The target is a TPM domain-containing protein from Bacteroidota.

Target sequence: MVDFFTPEQEARIIEAIRLAEECTTGEIRVHLETDAKVDAITESKKVFQQLGMHKTKFRNGVLILLEISRREFAIIGDEGIDAVVTEDFWKEERDLMQNHFRQQDFAGGICLAIQQIGAKLKRHFPAEDSGENENELPNTISIN

Starting minibinder sequence: MLTPEERAERRRRRREELLRNGLTEAEVEAAFAALDSDDSLKRIMVFRFDEATGEWRLVVVFRFRRTPDGEYELDYELLN

Co-folded model of the target and the binder:
């Protein structure tokens, strides 16, 4: 049960991930930690590895992690995507999410962030019909 | 290229700076544990709700870069 998002909001996020990953080898995941016992740095490392996101061929996974009870969120980019985007990109993602979260529009902010990340992934890591573009992770919101 | 002693001194200095700027011991240990992992995250931006302003504010940006000698370097920005 996703107590933080309505079923409609969850569906929006899942569809945003599906669309963003359609044309890229990159992976995008959203994880909600509803009762976090530890900081976002520790949780993000654990979740990133648990979801297998470090295993993409081009190191181009992006995780958006929300710690609900701690009122924290984190954006985690792997080496491959970090190497091809600028600091301005990450600042834009920060500002976009912060602005929406200030209005308590968490799902909207996440969806727009996924869309912009997806555009960068498509540009730098386009999908091919060579058999190397497989989505090995489910297109779902991860909740703990 | 830094010697082992120079790397240790840099790490100690950065630990002290992070603690002085409001990160917890657990958060600092988590950052250095992430730095030492060969599957470590390469960029982490953390945001926290600031009760005083009512805004979500950037707390820290970590960037884990591979140095030419095969080590990882912790780069960060503190926004306290």
């Amino acid at each position: 049960m996703v107590d933080f998002f309505t079923p409609e909001q969850e569906a929006r996020i899942i569809e945003a991930i599906r669309l963003a990953e359609e044309c890229t080898t990159g992976e995008i995941r959203v994880h909600l930690e509803t009762d976090a016992k530890v900081d976002a740095i520790t949780e993000s490392k654990k979740v990133f590895q648990q979801l297998g996101m470090h295993k993409t061929k081009f190191r181009n996974g992006v995780l958006i992690l929300l710690e609900i009870s701690r009122r924290e969120f984190a954006i985690i980019g792997d080496e491959g995507i970090d190497a091809v985007v600028t600091e301005d990109f990450w600042k834009e993602e920060r500002d976009l999410m912060q602005n929406h979260f200030r209005q308590q529009d968490f799902a909207g902010g996440i969806c727009l962030a996924i869309q912009q990340i997806g555009a960068k992934l498509k540009r730098h890591f386009p999908a091919e019909d060579s058999g190397e573009n497989e989505n090995e992770l489910p297109n779902t919101i991860s909740i703990n | 290229m830094l010697t082992p002693e120079e790397r240790a001194e840099r790490r100690r200095r950065r630990r002290e700076e992070l603690l002085r700027n409001g990160l917890t011991e657990a958060e600092v240990e988590a950052a250095f544990a992430a730095l030492d992992s060969d599957d470590s995250l390469k960029r982490i931006m953390v945001f926290r709700f600031d009760e005083a302003t009512g805004e979500w504010r950037l707390v820290v940006v970590f960037r884990f870069r591979r140095t030419p000698d095969g080590e990882y370097e912790l780069d960060y920005e503190l926004l306290n």

All structures and binding outcomes here are computed predictions, and none has been measured.

## Trial 1: Positions 41, 43 and 62

Leu41Ile, Arg43Asn and Phe62Leu in the binder strengthen predicted binding. On strand 1, Asn43 gives up arginine's salt bridges to target Asp82 and Glu87, but keeps the backbone hydrogen bond to Gly77 and adds a hydrogen bond to Trp90. Loop residue Ile41 still meets target Lys45, Phe48 and Ile76, and Leu62 on strand 2 still meets the target's own Ile41.

Nearby, binder Asp39 gains a salt bridge to target Lys45, and binder Ser40 gains hydrogen bonds to target Asp78 and Glu79. A better-seated loop may explain the result, though no single mutation can be credited. All three are carried forward.

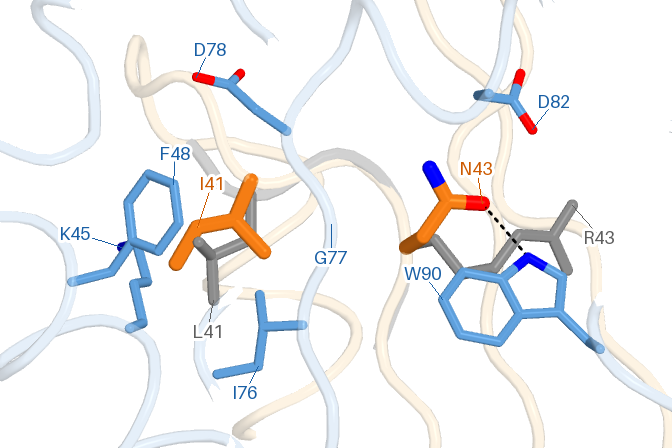
Arg43Asn and Leu41Ile, with old side chains in gray, new ones in orange, and target residues including Phe48, Ile76, Asp82 and Trp90 in blue. The close-ups each come from a single predicted structure, whose polar contacts are dashed; some don't hold up in repeat predictions, and the text doesn't count them.

## Trial 2: Positions 26 and 39

After Ala26Gln and Asp39Ala, predicted binding is reduced. Position 26 on helix 2 only grazes the target's Asp39 with either side chain. The binder's loop, however, loses its salt bridge from position 39 to target Lys45, along with the Ser40 hydrogen bonds, which is the likelier cost. Neither mutation is kept.

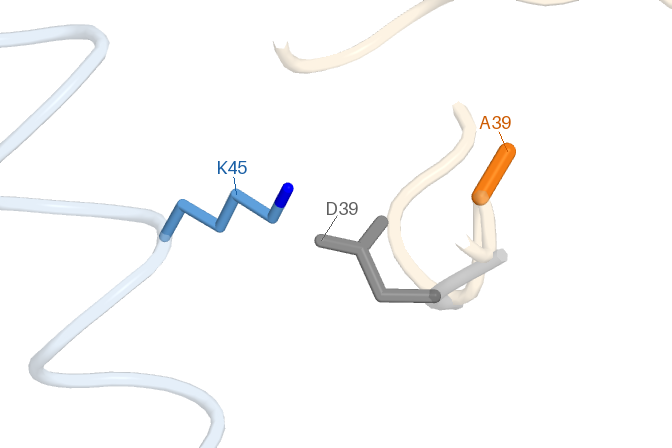
Binder Asp39Ala, shown with target Lys45.

## Trial 3: Positions 46, 47 and 55

The mutant carrying Val46Thr, Phe47Gln and Glu55Asp is predicted to be strongly affinity-reducing. On strand 1, position 46 shifts its contact from target Ile41 to Ala74. Gln47 keeps phenylalanine's neighbours, target Phe73, Arg94 and Gln98, and adds a hydrogen bond to Gln98. Asp55 on strand 2 preserves the salt bridge to target Arg102.

Polar groups give up bonds to water when buried, and these largely nonpolar sites probably do not repay that cost. The mutations are dropped.

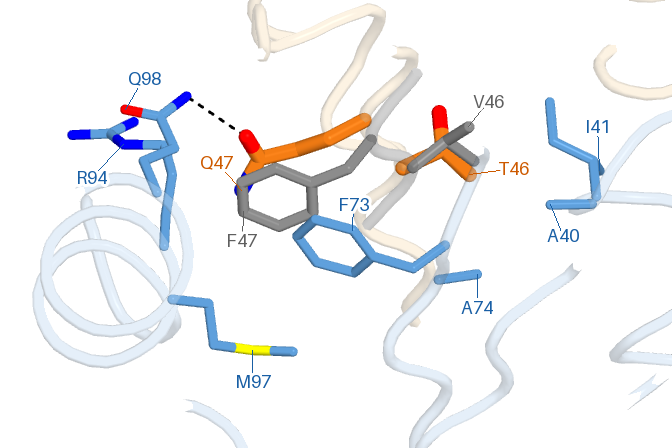
Phe47Gln and Val46Thr, with target Ile41, Phe73, Ala74 and Gln98.

## Trial 4: Position 37

Let's talk about Ser37Gln. It hurts predicted binding. Ser37 on binder helix 2 hydrogen-bonds to target Lys45, whereas glutamine finds no lasting partner. Its longer, more flexible side chain presumably cannot hold a polar group in the same place. Serine stays.

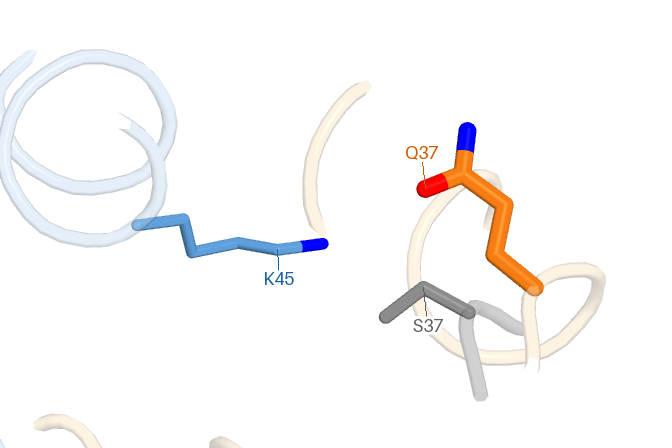
Ser37Gln, shown with target Lys45.

## Trial 5: Positions 41, 48 and 79

Ile41Phe, Arg48His and Leu79Asp in the binder weaken predicted binding. Although larger, Phe41 loses touch with target Phe48 while retaining Lys45 and Ile76. His48 on strand 1, shorter than arginine and mostly uncharged, still lies against target Glu72 but forms no salt bridge. In the terminal loop, Asp79 only brushes target Arg94, where leucine had rested. Any of these losses could matter, and the set is discarded.

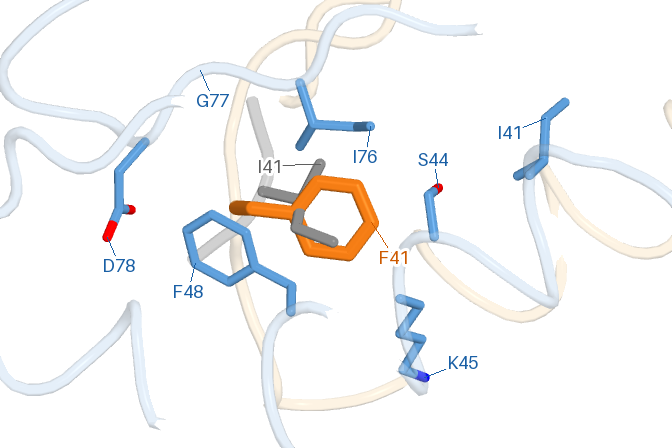
Binder Ile41Phe, with target Lys45, Phe48 and Ile76.

## Trial 6: Position 80

After Asn80Arg, predicted binding is about the same. Neither residue makes a persistent target contact from the binder's C-terminus, so the added charge appears to have little to act on. The design from trial 1 remains the best design so far.

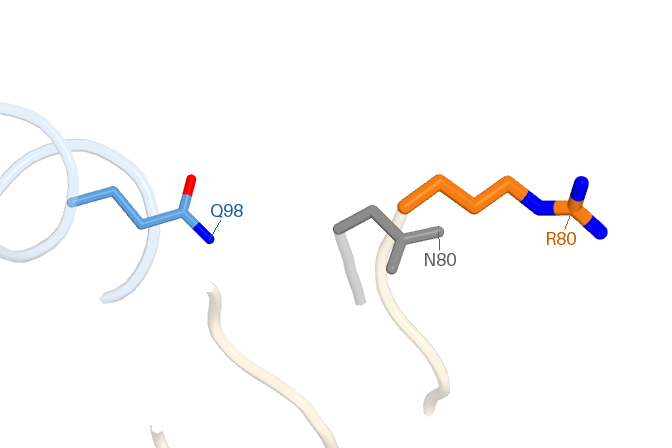
Asn80Arg, shown with target Gln98.

## Trial 7: Positions 47 and 63

The mutant with Phe47Ile and Arg63Tyr is predicted to be strongly affinity-enhancing. Ile47 keeps the backbone hydrogen bond and packing with target Phe73, and trades Arg94 and Gln98 for nonpolar Met97, a natural partner for an aliphatic side chain. On strand 2, Arg63 only skims target Asp82 and Trp90, whereas Tyr63 both leans on Trp90 and hydrogen-bonds to it. Binder Leu79 now reaches that tryptophan too.

These gains apparently outweigh the loss of the polar links from binder Asp39 and Ser40. The two mutations cannot be judged separately, and both join the best design so far.

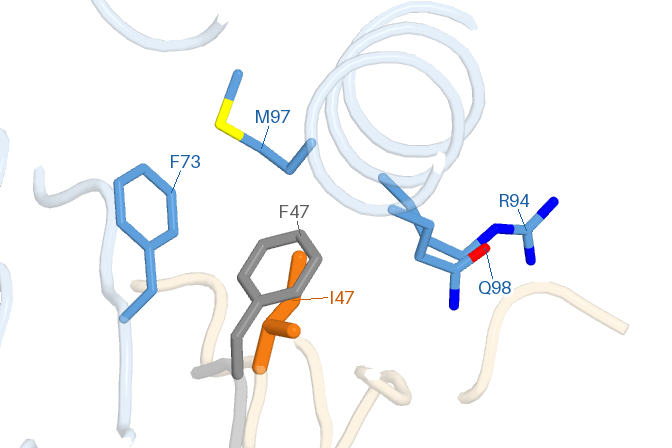
Phe47Ile, with target Phe73, Arg94, Met97 and Gln98.

## Trial 8: Positions 56 and 61

Consider Trp56Tyr and Val61Thr, both on strand 2. They hurt predicted binding badly. Trp56 lies among target Arg71, Glu72, Phe101 and Phe106, and tyrosine keeps most of these, exchanging Glu72 for Phe73. Thr61 loses valine's contact with target Trp90, which also loses its hydrogen bond to binder Tyr63 and its contact with Leu79. The smaller ring, the looser cover over Trp90, or both may be responsible. Neither mutation is kept.

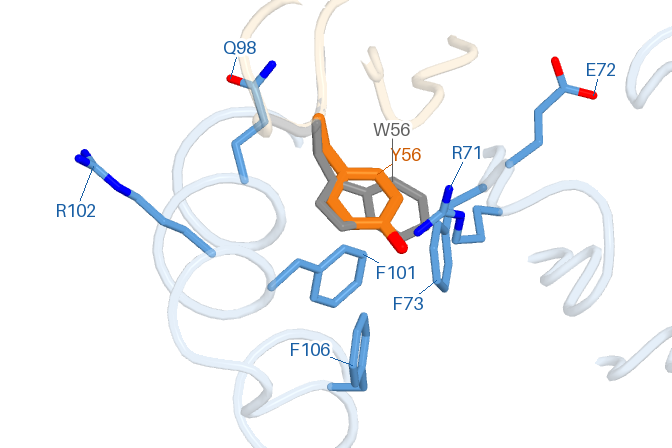
Trp56Tyr, with target Arg71, Glu72, Phe73, Phe101 and Phe106.

## Trial 9: Position 45

The single mutation Met45Ile in the binder greatly weakens predicted binding. From strand 1, methionine stretches across target Ile75, Trp90, Glu93 and Arg94. Isoleucine keeps the backbone hydrogen bond to Ile75 and still touches Ile75 and Trp90, but falls short of Glu93 and Arg94. Since both residues are hydrophobic, methionine's length and flexibility seem to be what counts. Met45 stays.

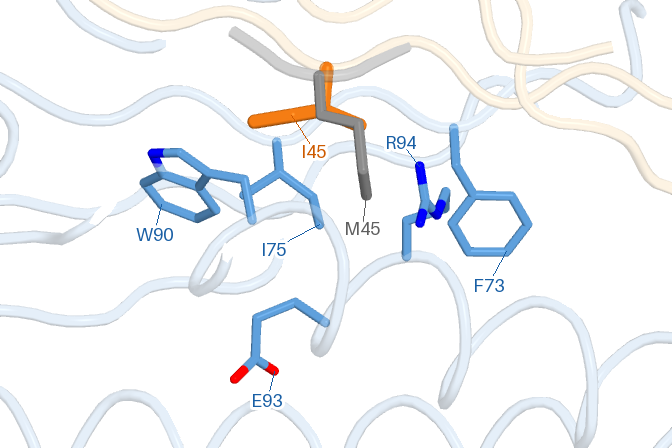
Met45Ile, with target Ile75, Trp90, Glu93 and Arg94.

## Trial 10: Position 34

After Ala34Ile, predicted binding is improved. Alanine on helix 2 hardly reaches target Lys45, while isoleucine settles against it, plausibly using the hydrocarbon stem of the lysine as a nonpolar surface. Binder Ser40 also gains contact with target His54, and binder Lys42 and Asn43 with target Asp82. Ile34 is carried forward, in a design that again shows the salt bridge from binder Asp39 to Lys45.

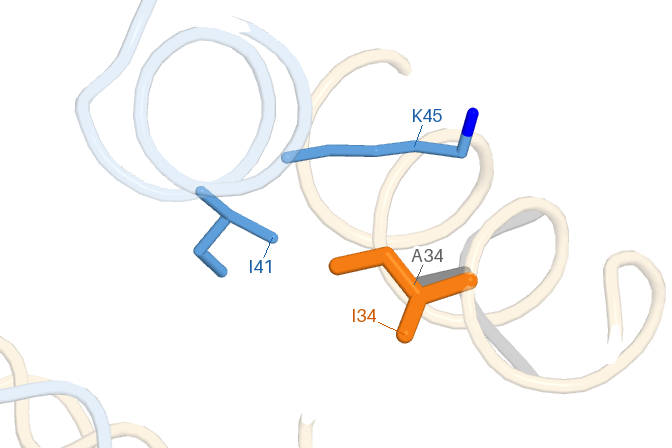
Ala34Ile, with target Ile41 and Lys45.

## Trial 11: Positions 34, 49 and 62

The combination of Ile34Val, Phe49Ile and Leu62Trp is predicted to be strongly affinity-reducing. The shorter Val34 makes only glancing contact with target Lys45. Ile49 on strand 1 keeps the backbone bond and packing with target Arg71 and adds Phe101. Bulky Trp62 leaves target Ile41 for Glu72, and binder Glu27 and Ala30 also lose that isoleucine. Loosening this hydrophobic patch may be the main cost. All three mutations are dropped.

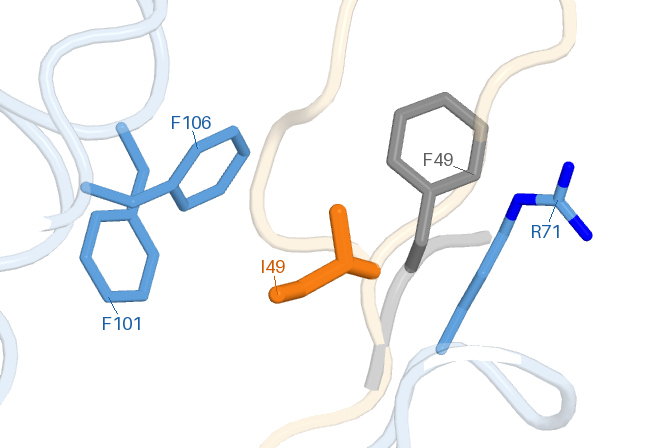
Phe49Ile, with target Arg71, Phe101 and Phe106.

## Trial 12: Positions 27, 45 and 77

Let's look at Glu27Met, Met45Gln and Glu77Arg. Together they do great harm to predicted binding. Met27 on helix 2 removes a negative charge near target Asp39 and Glu72. Arg77 on strand 3 turns a repulsion with target Glu87 into a salt bridge, though it approaches the target's positive Arg94.

Gln45 hydrogen-bonds to Arg94 but loses methionine's packing against it and Glu93. The resemblance to trial 9 suggests that this loss outweighs any better charge pairing. None is kept.

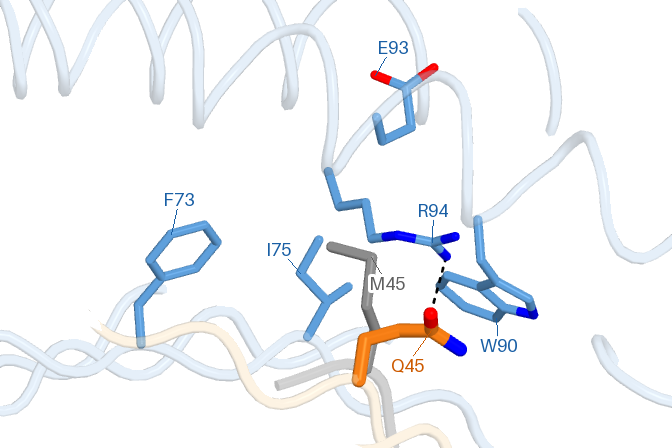
Met45Gln, with target Ile75, Trp90, Glu93 and Arg94.

## Trial 13: Positions 37, 78 and 79

Ser37Ala, Leu78Glu and Leu79Tyr in the binder weaken modelled binding. Position 37 now only grazes target Lys45 with either residue, and Glu78 loses a faint contact with target Arg94. The bigger change is at position 79, where leucine touches target Trp90, Lys91 and Arg94, with a backbone hydrogen bond to Arg94. Tyrosine retains only Lys91, suggesting that the altered tail fits less closely. The set is discarded.

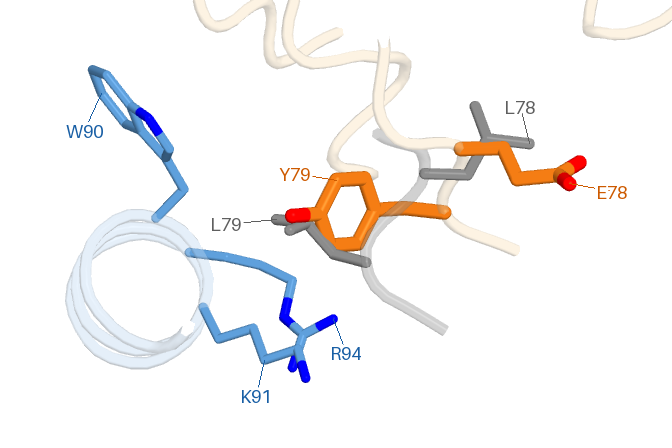
Leu79Tyr and Leu78Glu, with the old binder overlaid on the new pose beside target Trp90, Lys91 and Arg94.

## Trial 14: Positions 61 and 77

After Val61Ala and Glu77Gln, predicted binding is sharply reduced. Ala61 still touches target Trp90, and Gln77 meets target Glu87 without the former repulsion. Binder Asn43 shifts its hydrogen bond from target Asp82 to Trp90, and binder Met45 loses target Glu93. Alanine may cover the tryptophan less well, but the contacts do not fully explain so large a drop. Neither mutation is kept.

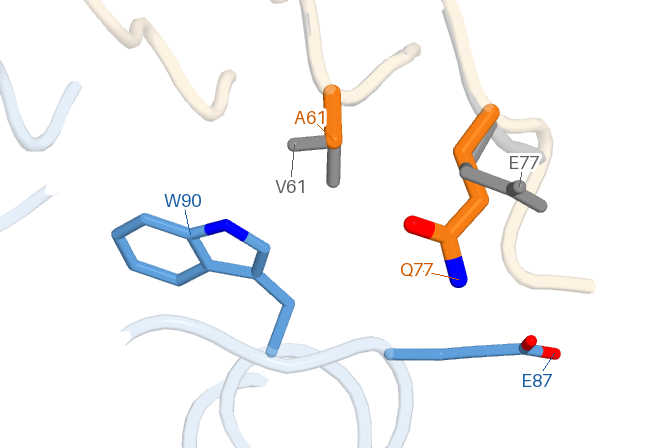
Glu77Gln and Val61Ala, with target Glu87 and Trp90.

## Trial 15: Position 23

The Leu23Asp mutant is computed to be strongly affinity-reducing. This loop leucine only brushes target Ile41, and aspartate makes no stable contact, so direct interactions explain little. Binder Glu27, however, loses its contacts with target Asp39 and Ile41. Leu23 may help position helix 2, a job poorly suited to a charged residue. Leucine stays.

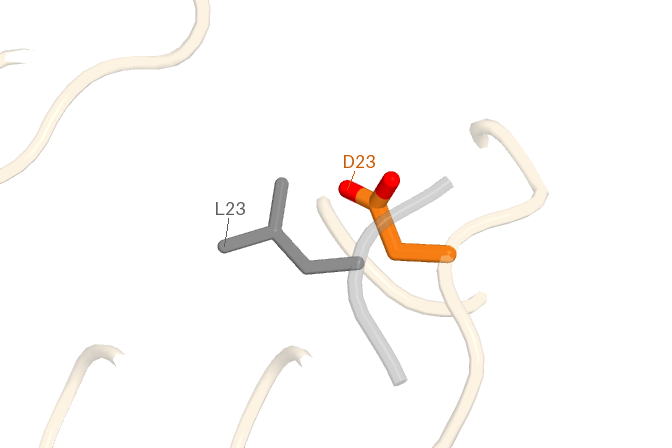
Leu23Asp, with the old binder overlaid on the new pose and no target residue near enough to draw.

## Trial 16: Positions 39, 43 and 45

Take Asp39Tyr, Asn43His and Met45Trp. They severely hurt predicted binding. Tyr39 forfeits the salt bridge to target Lys45, and His43 loses the hydrogen bond and packing with target Asp82. Trp45 keeps target Ile75, Glu93 and Arg94 and adds Met97, but gives up Trp90, while binder Ile47 loses its packing with target Phe73. The rigid ring may crowd this site, although its effect is not isolated. All three are dropped.

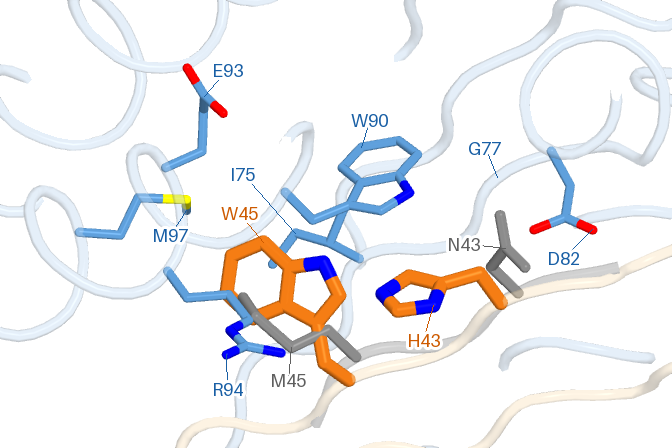
Met45Trp and Asn43His, with target Ile75, Asp82, Trp90, Arg94 and Met97.

## Trial 17: Positions 34, 49 and 55

Ile34Pro, Phe49Leu and Glu55Phe in the binder greatly weaken predicted binding. Pro34 loses the contact with target Lys45 and, lacking a backbone NH, may distort helix 2. Leu49 preserves the contacts with target Arg71. Phe55 lies against target Arg102 but cannot replace glutamate's salt bridge to it. Positions 34 and 55 seem the likelier causes, and none of the mutations is kept.

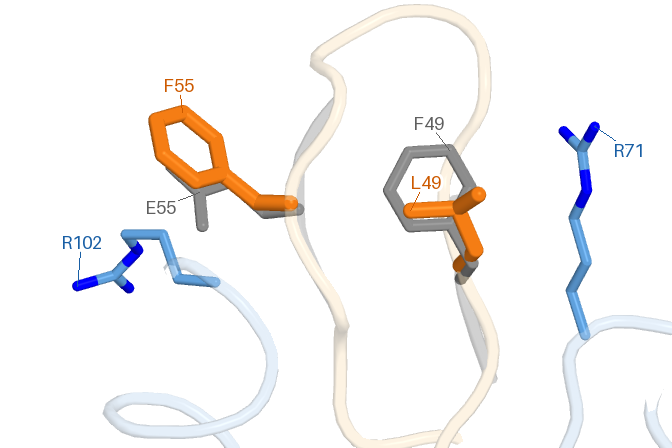
Phe49Leu and Glu55Phe, with target Arg71 and Arg102.

## The design and its interface

The best design overall comes from trial 10. It carries Ala34Ile, Leu41Ile, Arg43Asn, Phe47Ile, Phe62Leu and Arg63Tyr, has a confidently modelled interface, and is predicted to bind far better than the starting design.

Final sequence: MLTPEERAERRRRRREELLRNGLTEAEVEAAFAILDSDDSIKNIMVIRFDEATGEWRLVVVLYFRRTPDGEYELDYELLN

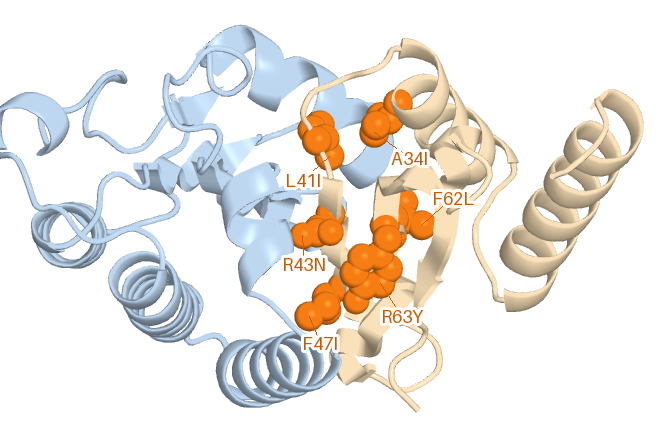
The whole final complex, with the target in pale blue, the binder in pale orange, and side chains that differ from the start as orange spheres.

The predictions favor a binder whose strand 1 pairs with the target's backbone, joining positions 43, 45, 47 and 49 to target Gly77, Ile75, Phe73 and Arg71. The clearest side-chain preferences come from single mutations: long, flexible methionine at 45, isoleucine over alanine at 34, leucine over aspartate at 23, and serine over glutamine at 37.

Grouped mutations suggest the rest. The favored binder surrounds target Trp90 with Asn43, Met45, Val61, Tyr63 and Leu79, combining nonpolar cover with hydrogen bonding. It has aliphatic side chains at 41, 46, 47 and 62, and a large aromatic at 56 against target Phe101 and Phe106. Its Asp39, Arg48 and Glu55 complement the charges of target Lys45, Glu72 and Arg102.

The predictions disfavor polar replacements at 46, 47 and 61, branched, polar or bulky substitutes for Met45, larger rings at 41, 62 and 79, and proline in helix 2. They generally favor keeping close nonpolar packing over trading it for a new hydrogen bond or salt bridge.